Antibody Fv variants against a DUF835 domain-containing protein

The target is a DUF835 domain-containing protein from unclassified Theionarchaea, or possibly one domain of it.

Target sequence: MISDIMVTTLLKRGFKFMPFAVQKKNELEAGTAYIVKEEKPYECYKAFLELSSQRSGLIITRIHPHRVKKRFGISSKILWLSTVETKNTIEPTQLSKLAFIISHFVKDNKGSTILLDGLEYLILQNDFETVLKFVYSVADYISLHNAILLLPLSPKILSNAQIKMLERELEPY

Starting Fv: VH: QVQLQQSGAELVRPGTSVKVSCKASGYPRTLSYLEWIKQRPGQGLEWIGVIRPDSNDTNYNEKFRVKATLTADKSSSTAYMQLSSLTSDDSAVYFCARRRHRYWGQGTLVTVSA VL: DIVMTQAAPSVPVTPGESVSISCRSSKSLVRYNGFSNLFWFLQRPGQSPQVLIYRNRLRASGVPDRFSGSGSGTAFTLRISRVEAEDVGVYYCMQTLEEPYTFGSGTRLEIK

The predicted pose of the binder on its target:
């Protein structure tokens, strides 16, 4: 269902999308955090769905959870980055709490996949240096528990120097 | 899995230049950062610099900034290091390695002899 | 530049026993969560270096658990328990806190 909806939507929008063979080889390395540079996080969500078909996944996103579930048919846990107080919401300034949640998720679910969507929002609500330290800390836990982190980012939002600082700990996708 | 295959041994004269290559395979979408390391016979390891192949952005150890030039050809997944104005001090094995040094190439021996 | 010091150029060992190899840095290599910006490599005769330990705590894929890293700040130790003949080679530490990355001078493990 999820794959069918996603592929059908892409084809109906006039995408020239070549269907691959049933099994795509996953070349992503366990214990690695990836920066996915793109204007919209389409490749990042696609990679997450592929990886999370066989392993646990956690999405942290600015997108309302109902919209994420509807569009992708995801059964993975979703944390909503928002100031709206709900059971599954985390405020963008609560970086220590977010790091704690991620670290425990990857500890309890070895080999899991984390999608952290909304880096630009976190930077806006905090500052670059604070978010950079947060990202470095998360990358350590990703490595410790052989998880994968996918971190979409629009390259136009940050300077080349800021992107280089992120790429000290994040592999280009 | 990521593999790095380096070009073969070079025997060159002082004052000339040499260009060694490092071909990468097994990357998912884009080439990761590649680093170059020098090892003189019986001596330790020296970091020369790093290149980001997609942009050709580089950073060098200041000791090597004039000696070495790093380039990359994205279409062939190959990184290059050119060493200029060769002297006997440049005789060494040169390694390429993926950033974080998880995968090293097999090394390229460069011998500078009159 | 950060200076990495391996004071012992060689250490002898009897097969089956344990050995420790020391490395010091001129600057703290602390990173977050108890990790350090430090690698350990083994270079066997005629081979390229291979990663043993990264962030001073994490074993690279395929590295047996008899290899372990300890220490933090400016002092680091690689411990090898139940040493085997194939562990012979030169062990290097390397810092990755800041460029240029720098290596220790190496410690050769020798069978008695």
């Amino acid at each position: 269902m999820i794959s069918d909806i996603m592929v059908t939507t892409l084809l109906k929008r006039g995408f020239k999308f070549m269907p691959f063979a049933v099994q795509k080889k996953n070349e992503l390395e366990a214990g690695t955090a990836y920066i996915v540079k793109e204007e919209k996080p389409y490749e990042c969500y696609k990679a997450f769905l592929e990886l999370s078909s066989q392993r646990s996944g956690l999405i942290i996103t600015r997108i309302h959870p109902h919209r994420v579930k509807k569009r992708f048919g995801i059964s993975s846990k979703i944390l909503w980055l928002s100031t709206v107080e709900t059971k599954n919401t985390i405020e963008p300034t609560q970086l220590s709490k977010l790091a704690f949640i991620i670290s425990h998720f990857v500890k309890d679910n070895k080999g899991s996949t984390i999608l952290l969507d909304g880096l630009e929002y976190l930077i806006l609500q905090n500052d670059f240096e604070t978010v950079l330290k947060f990202v470095y800390s998360v990358a350590d836990y990703i490595s410790l528990h052989n998880a994968i982190l996918l971190l979409p980012l629009s390259p136009k939002i940050l300077s080349n120097a800021q992107i280089k600082m992120l790429e000290r700990e994040l592999e280009p996708y | 899995q990521v593999q790095l295959q380096q070009s073969g041994a070079e025997l060159v004269r002082p004052g000339t230049s040499v260009k060694v290559s490092c071909k990468a395979s097994g990357y998912p979408r884009t080439l990761s950062y590649l680093e170059w390391i020098k090892q003189r016979p019986g001596q330790g390891l020296e970091w020369i610099g790093v290149i980001r192949p997609d942009s050709n952005d580089t950073n060098y150890n200041e000791k090597f900034r004039v000696k070495a030039t790093l380039t990359a050809d994205k279409s062939s997944s190959t990184a290059y290091m050119q060493l200029s104005s060769l002297t006997s001090d440049d005789s060494a094995v040169y390694f390429c390695a993926r950033r974080r040094h998880r995968y090293w190439g097999q090394g390229t021996l460069v011998t500078v002899s009159a | 530049d950060i200076v990495m010091t391996q004071a012992a150029p060689s250490v002898p060992v009897t097969p089956g026993e344990s050995v420790s190899i020391s490395c010091r840095s001129s600057k703290s290599l602390v990173r977050y969560n108890g990790f350090s910006n430090l690698f350990w490599f083994l270079q066997r005769p005629g081979q390229s270096p291979q990663v043993l330990i990264y962030r001073n705590r994490l074993r690279a894929s395929g590295v047996p658990d008899r290899f372990s890293g300890s220490g933090s700040g400016t002092a680091f130790t690689l411990r090898i328990s139940r040493v085997e003949a194939e562990d012979v080679g030169v062990y290097y530490c390397m810092q990755t806190l800041e460029e240029p990355y720098t290596f220790g001078s190496g410690t050769r493990l020798e069978i008695k």

Every structure and effect described here is computed, by comparing predicted interfaces, and none is measured.

The first variant combines H:Y27D with L:L97W, and predicted binding is greatly reduced. (H: and L: mark the binder's heavy and light chains, target residues have no prefix, and each chain is numbered sequentially.) Originally H:Y27 only grazes E27, while the backbone of L:L97 hydrogen-bonds to R168. The variant cannot be placed reliably, so the cause is unclear, though an aspartate beside E27 might be repelled. The starting design remains the incumbent, the best so far and the base for the next variant.

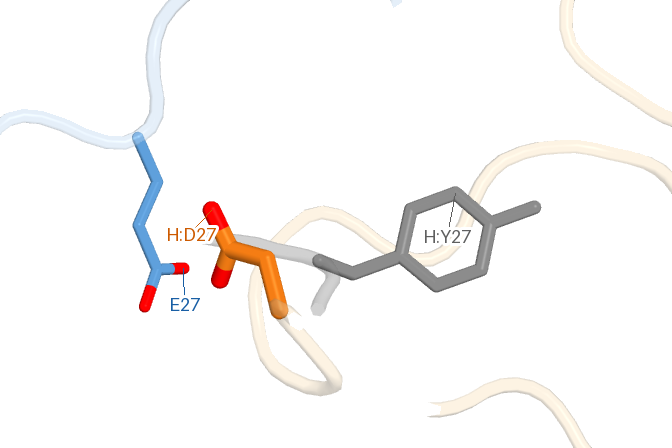
H:Y27D near E27, overlaid on the earlier pose, with the old side chain gray, the new one orange and target residues blue. These views use one predicted model apiece and draw its polar contacts as dashes; only those that persist from model to model count as bonds in the text.

H:R29L with H:R102S is expected to hurt binding. H:R29 forms a salt bridge with E43 and rests on Y173, and H:R102 pairs with E29 and hydrogen-bonds to T32. Neither replacement holds a lasting contact, and H:R98 and H:R100 lose salt bridges too. Removing positive charge from an acidic surface is the likely cost.

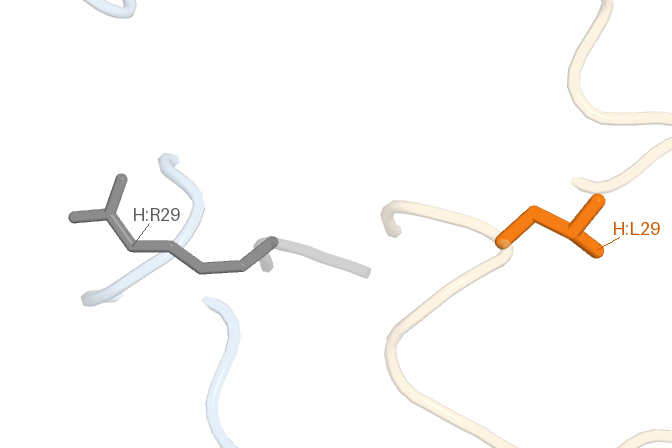
H:R29L, with the old binder overlaid on the new pose and no target residue near enough to draw.

Pairing H:S32R with L:Y32L is predicted to destabilize the complex severely. The serine hydrogen-bonds to E171, and the tyrosine lies against K133 and Y136. No dependable pose emerges, so a crowded serine site and a missing aromatic face are both only possible explanations.

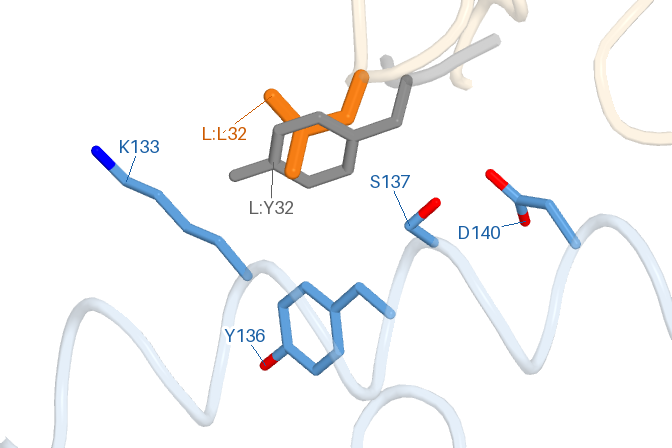
L:Y32L with K133, Y136, S137 and D140.

H:Y33F plus H:R100A is expected to reduce affinity. Phenylalanine still touches E167 but lacks the hydroxyl that bonded to it. Alanine merely brushes E171, whereas the arginine formed salt bridges with E169 and E171 and hydrogen bonds to the backbone of R168 and E169. Either polar loss could account for the result.

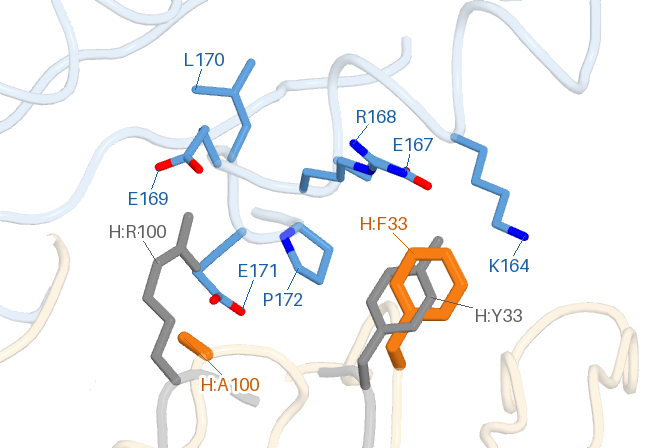
H:R100A and H:Y33F with K164 and the stretch from E167 to P172.

With L:G34T alone, predicted binding is improved. Glycine makes no persistent contact, but threonine sits against Y136 and D140. The pose shifts, bringing L:R31 onto Y136 and letting the L:F35 backbone bond to D140. The closer fit along this helix apparently outweighs the salt bridges lost by H:R99, H:R100 and L:R31. This variant becomes the incumbent.

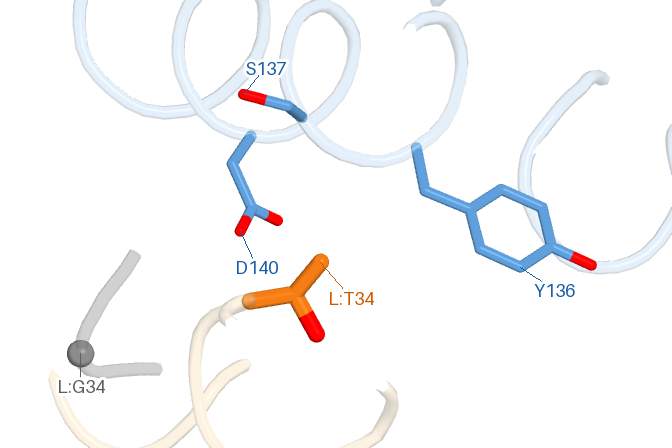
L:G34T with Y136, S137 and D140, the old binder overlaid on the new pose.

Next door, L:F35Y is expected to reduce affinity sharply. Phenylalanine lies against D140 and L144, with its backbone bonded to D140. Tyrosine only skims Y136 and E169 in a shifted pose, and heavy-chain contacts with Y173 and E167 are lost. Presumably the added hydroxyl cannot be accommodated where the ring sat.

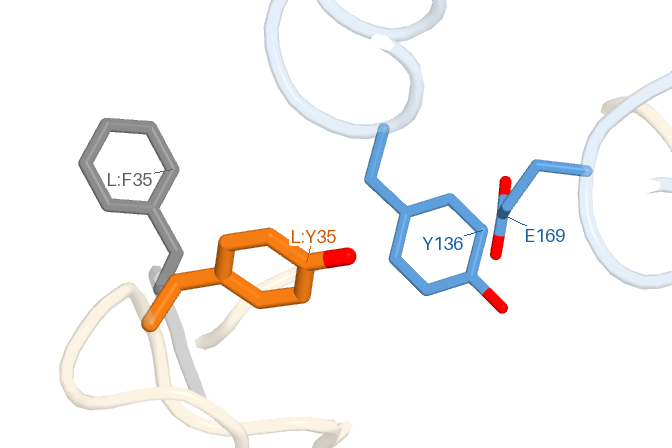
L:F35Y with Y136 and E169, the old binder overlaid on the new pose.

L:L58K is predicted to destabilize the complex greatly. The leucine nestles against S143 and L144, and the lysine variant has no trustworthy placement. A reasonable inference is that this small, partly hydrophobic patch suits a nonpolar side chain and penalizes a buried charge.

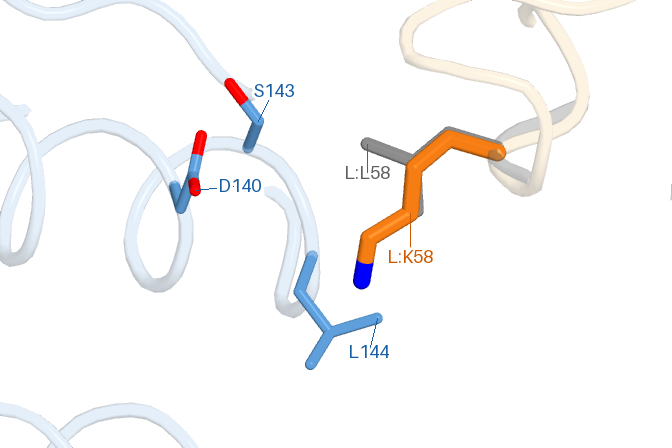
L:L58K overlaid on the earlier pose, with D140, S143 and L144.

For H:R52F with H:R98Y, predicted binding is much reduced. H:R52 pairs with E167, despite the like charge of K37 nearby, and H:R98 pairs with E29 and E171. The variant's binding geometry is uncertain, but neutral rings cannot replace those salt bridges, which probably matters.

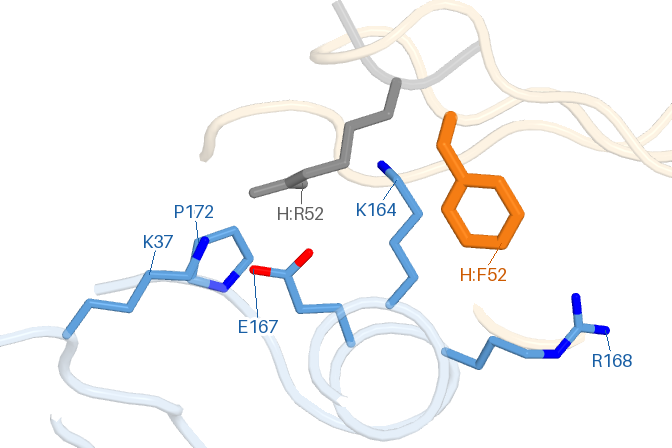
H:R52F with K37, K164, E167, R168 and P172.

H:T30Q is expected to hurt binding. Threonine hydrogen-bonds to the backbone of Y173, while glutamine finds no stable partner, and H:P28 also comes off Y173. The longer, more flexible side chain seems poorly matched to such a short-range bond.

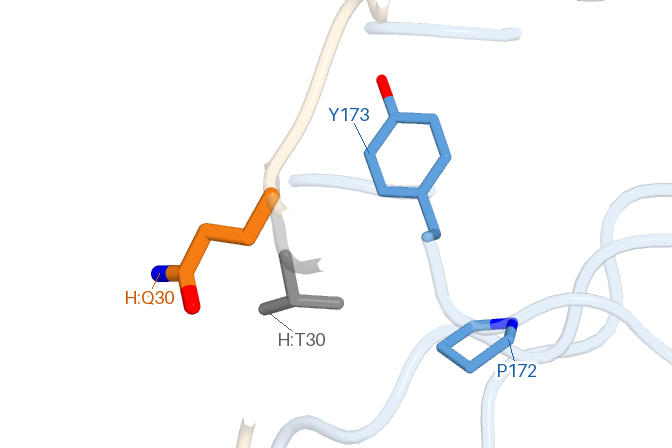
H:T30Q with P172 and Y173.

Together, H:R29F and L:Y32F are expected to reduce affinity by a wide margin. In the incumbent, H:R29 leans on Y173, and L:Y32 on K133 and Y136. With no credible pose for the variant, the contacts cannot say which substitution is responsible.

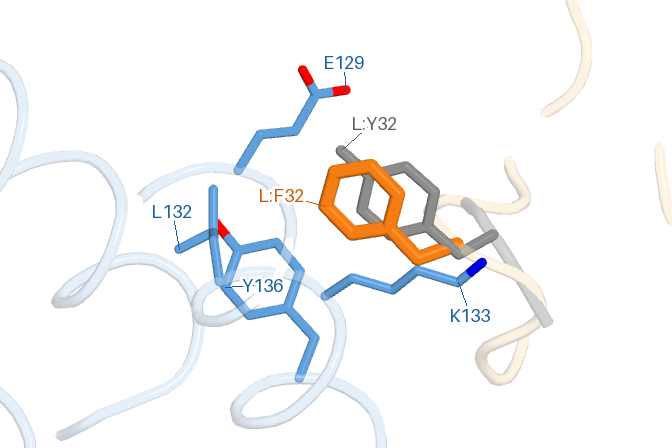
L:Y32F with E129, L132, K133 and Y136.

L:Y32F returns alongside H:S55D, and this pair is predicted to stabilize the complex. Phenylalanine keeps K133 and Y136 and adds the hydrophobic L132. The aspartate hydrogen-bonds to N160, where serine had no regular partner. H:R52 also reaches N160, although the bond from H:T30 to Y173 goes. Neither substitution can take sole credit, but the result points to H:R29F as the likelier problem in the previous variant. Both substitutions enter the incumbent.

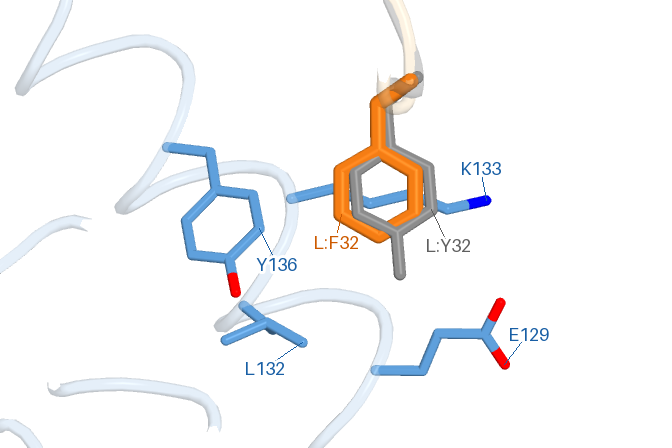
L:Y32F beside target residues E129, L132, K133 and Y136.

Predicted binding is reduced by H:S32N with H:D57Q. Asparagine preserves the serine's hydrogen bond to E171 and adds contact with P172. Glutamine, however, gives up the aspartate's salt bridge to K164 and scarcely reaches that lysine or N160. The lost charge pair is the more obvious suspect, though it is not tested alone.

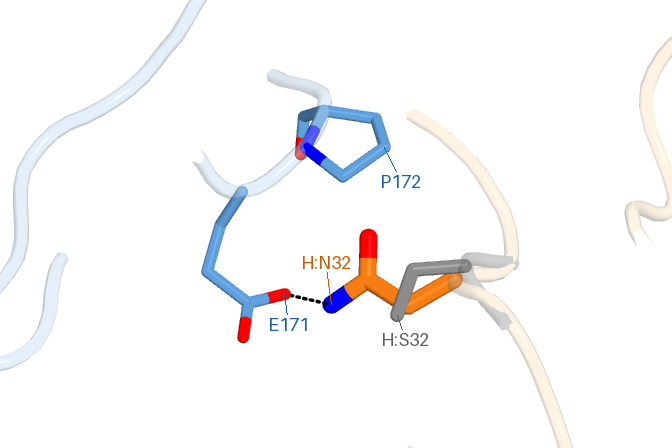
H:S32N with E171 and P172.

H:L31K with L:N37R is expected to enhance affinity. The leucine had no consistent contact, whereas lysine hydrogen-bonds to the backbone of Y173. The asparagine hardly reached E169, whereas arginine forms salt bridges with both D140 and E169. The pose adjusts, with L:R55 gaining a bond to S143 and H:R29 losing E43. Long basic side chains plausibly suit these oxygen-rich sites, and the pair is carried forward in the new incumbent.

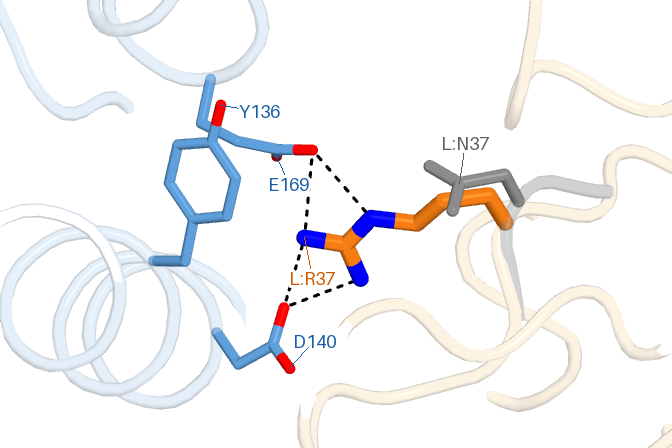
L:N37R with Y136, D140 and E169.

H:R100K with L:R37K leaves predicted binding essentially unchanged. H:K100 keeps the salt bridge to E171 and the bond to the E167 backbone, trading the backbone of R168 for that of L170. L:K37 holds E169 but lets go of D140. In the shifted pose H:R99 picks up E29 and T32, which may compensate. The incumbent keeps its arginines.

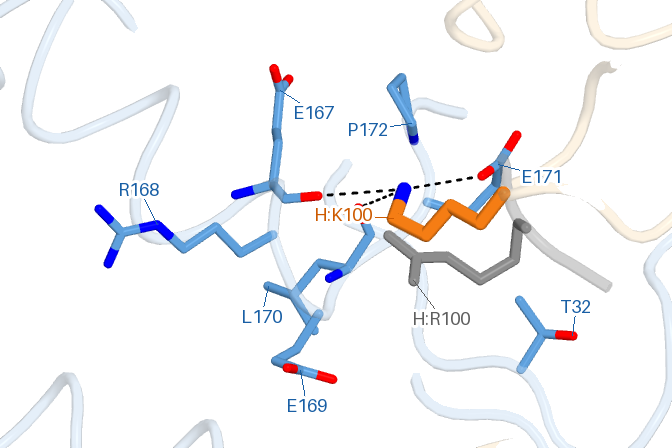
H:R100K with T32 and the stretch from E167 to P172.

With L:F35W and L:R55K, predicted binding is about the same, and the incumbent stays. Tryptophan reproduces the phenylalanine's contacts with D140 and L144, and lysine retains the arginine's salt bridges to D140 and E169 and its bond to S143. Since a larger ring fits here, the earlier trouble with tyrosine probably reflects its hydroxyl more than its bulk, although the surrounding residues now differ.

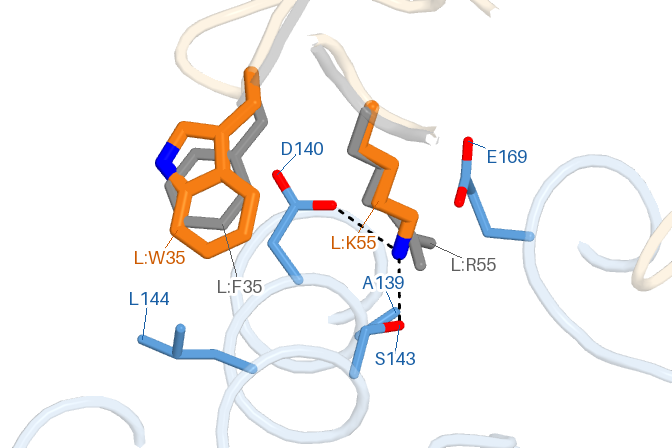
L:R55K and L:F35W with A139, D140, S143, L144 and E169.

H:Y27F with H:Y33I is predicted to destabilize the complex. H:F27 loses the tyrosine's contact with E27, and H:I33 keeps P172 but neither touches nor bonds to E167. The pose moves, breaking the bonds from H:S32 to E171 and from H:R52 to N160. Both variants that replace H:Y33 fare worse, suggesting that its hydroxyl matters, though each carries a second substitution.

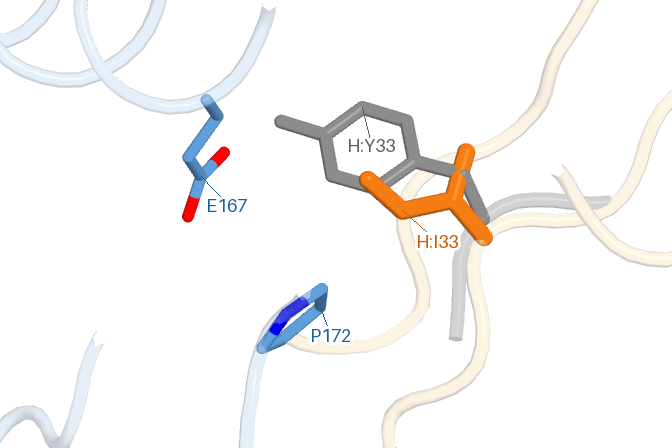
H:Y33I with E167 and P172, the old binder overlaid on the new pose.

The best design overall carries H:L31K, H:S55D, L:Y32F, L:G34T and L:N37R. Its predicted binding is greatly improved over the start, and its interface is modelled with confidence.

Final Fv: VH: QVQLQQSGAELVRPGTSVKVSCKASGYPRTKSYLEWIKQRPGQGLEWIGVIRPDDNDTNYNEKFRVKATLTADKSSSTAYMQLSSLTSDDSAVYFCARRRHRYWGQGTLVTVSA VL: DIVMTQAAPSVPVTPGESVSISCRSSKSLVRFNTFSRLFWFLQRPGQSPQVLIYRNRLRASGVPDRFSGSGSGTAFTLRISRVEAEDVGVYYCMQTLEEPYTFGSGTRLEIK

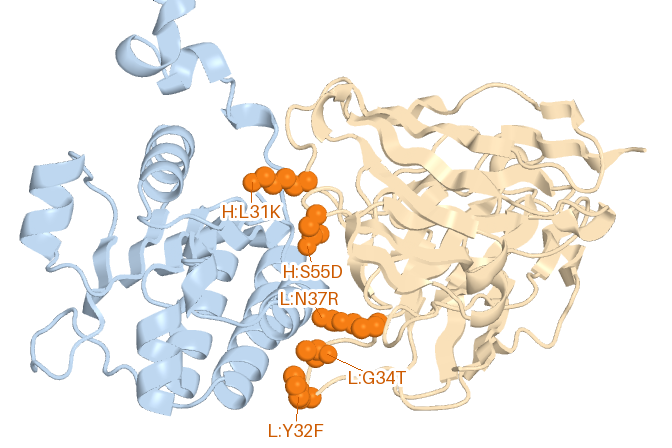
The whole final complex, with the target pale blue, the binder pale orange and side chains that differ from the start as orange spheres.

The predictions favor a binder that meets this target's acidic residues with long basic side chains. H:R98 and H:R100 share E171, H:R98 also takes E29, H:R52 pairs with E167, and L:R37 and L:R55 converge on D140 and E169. Lysine appears tolerable at H:100, L:37 and L:55. The target's own lysines call for acids, with H:D57 facing K164 and H:D54 facing K37. Around these charges, the favored hydrogen-bond donors are H:Y33 for E167, the small H:S32 for E171 and H:K31 for the Y173 backbone. H:D55 is retained, but its bond to N160 does not persist in the final model.

Along the helical surface from L132 to L144, the predictions favor close, largely nonpolar packing: phenylalanine at L:32, threonine at L:34, phenylalanine or tryptophan at L:35 and leucine at L:58. Single substitutions argue against tyrosine at L:35, lysine at L:58 and glutamine at H:30. Paired ones argue, less directly, against making H:R29 hydrophobic, replacing H:Y27 or H:Y33, or neutralizing the residues that form salt bridges.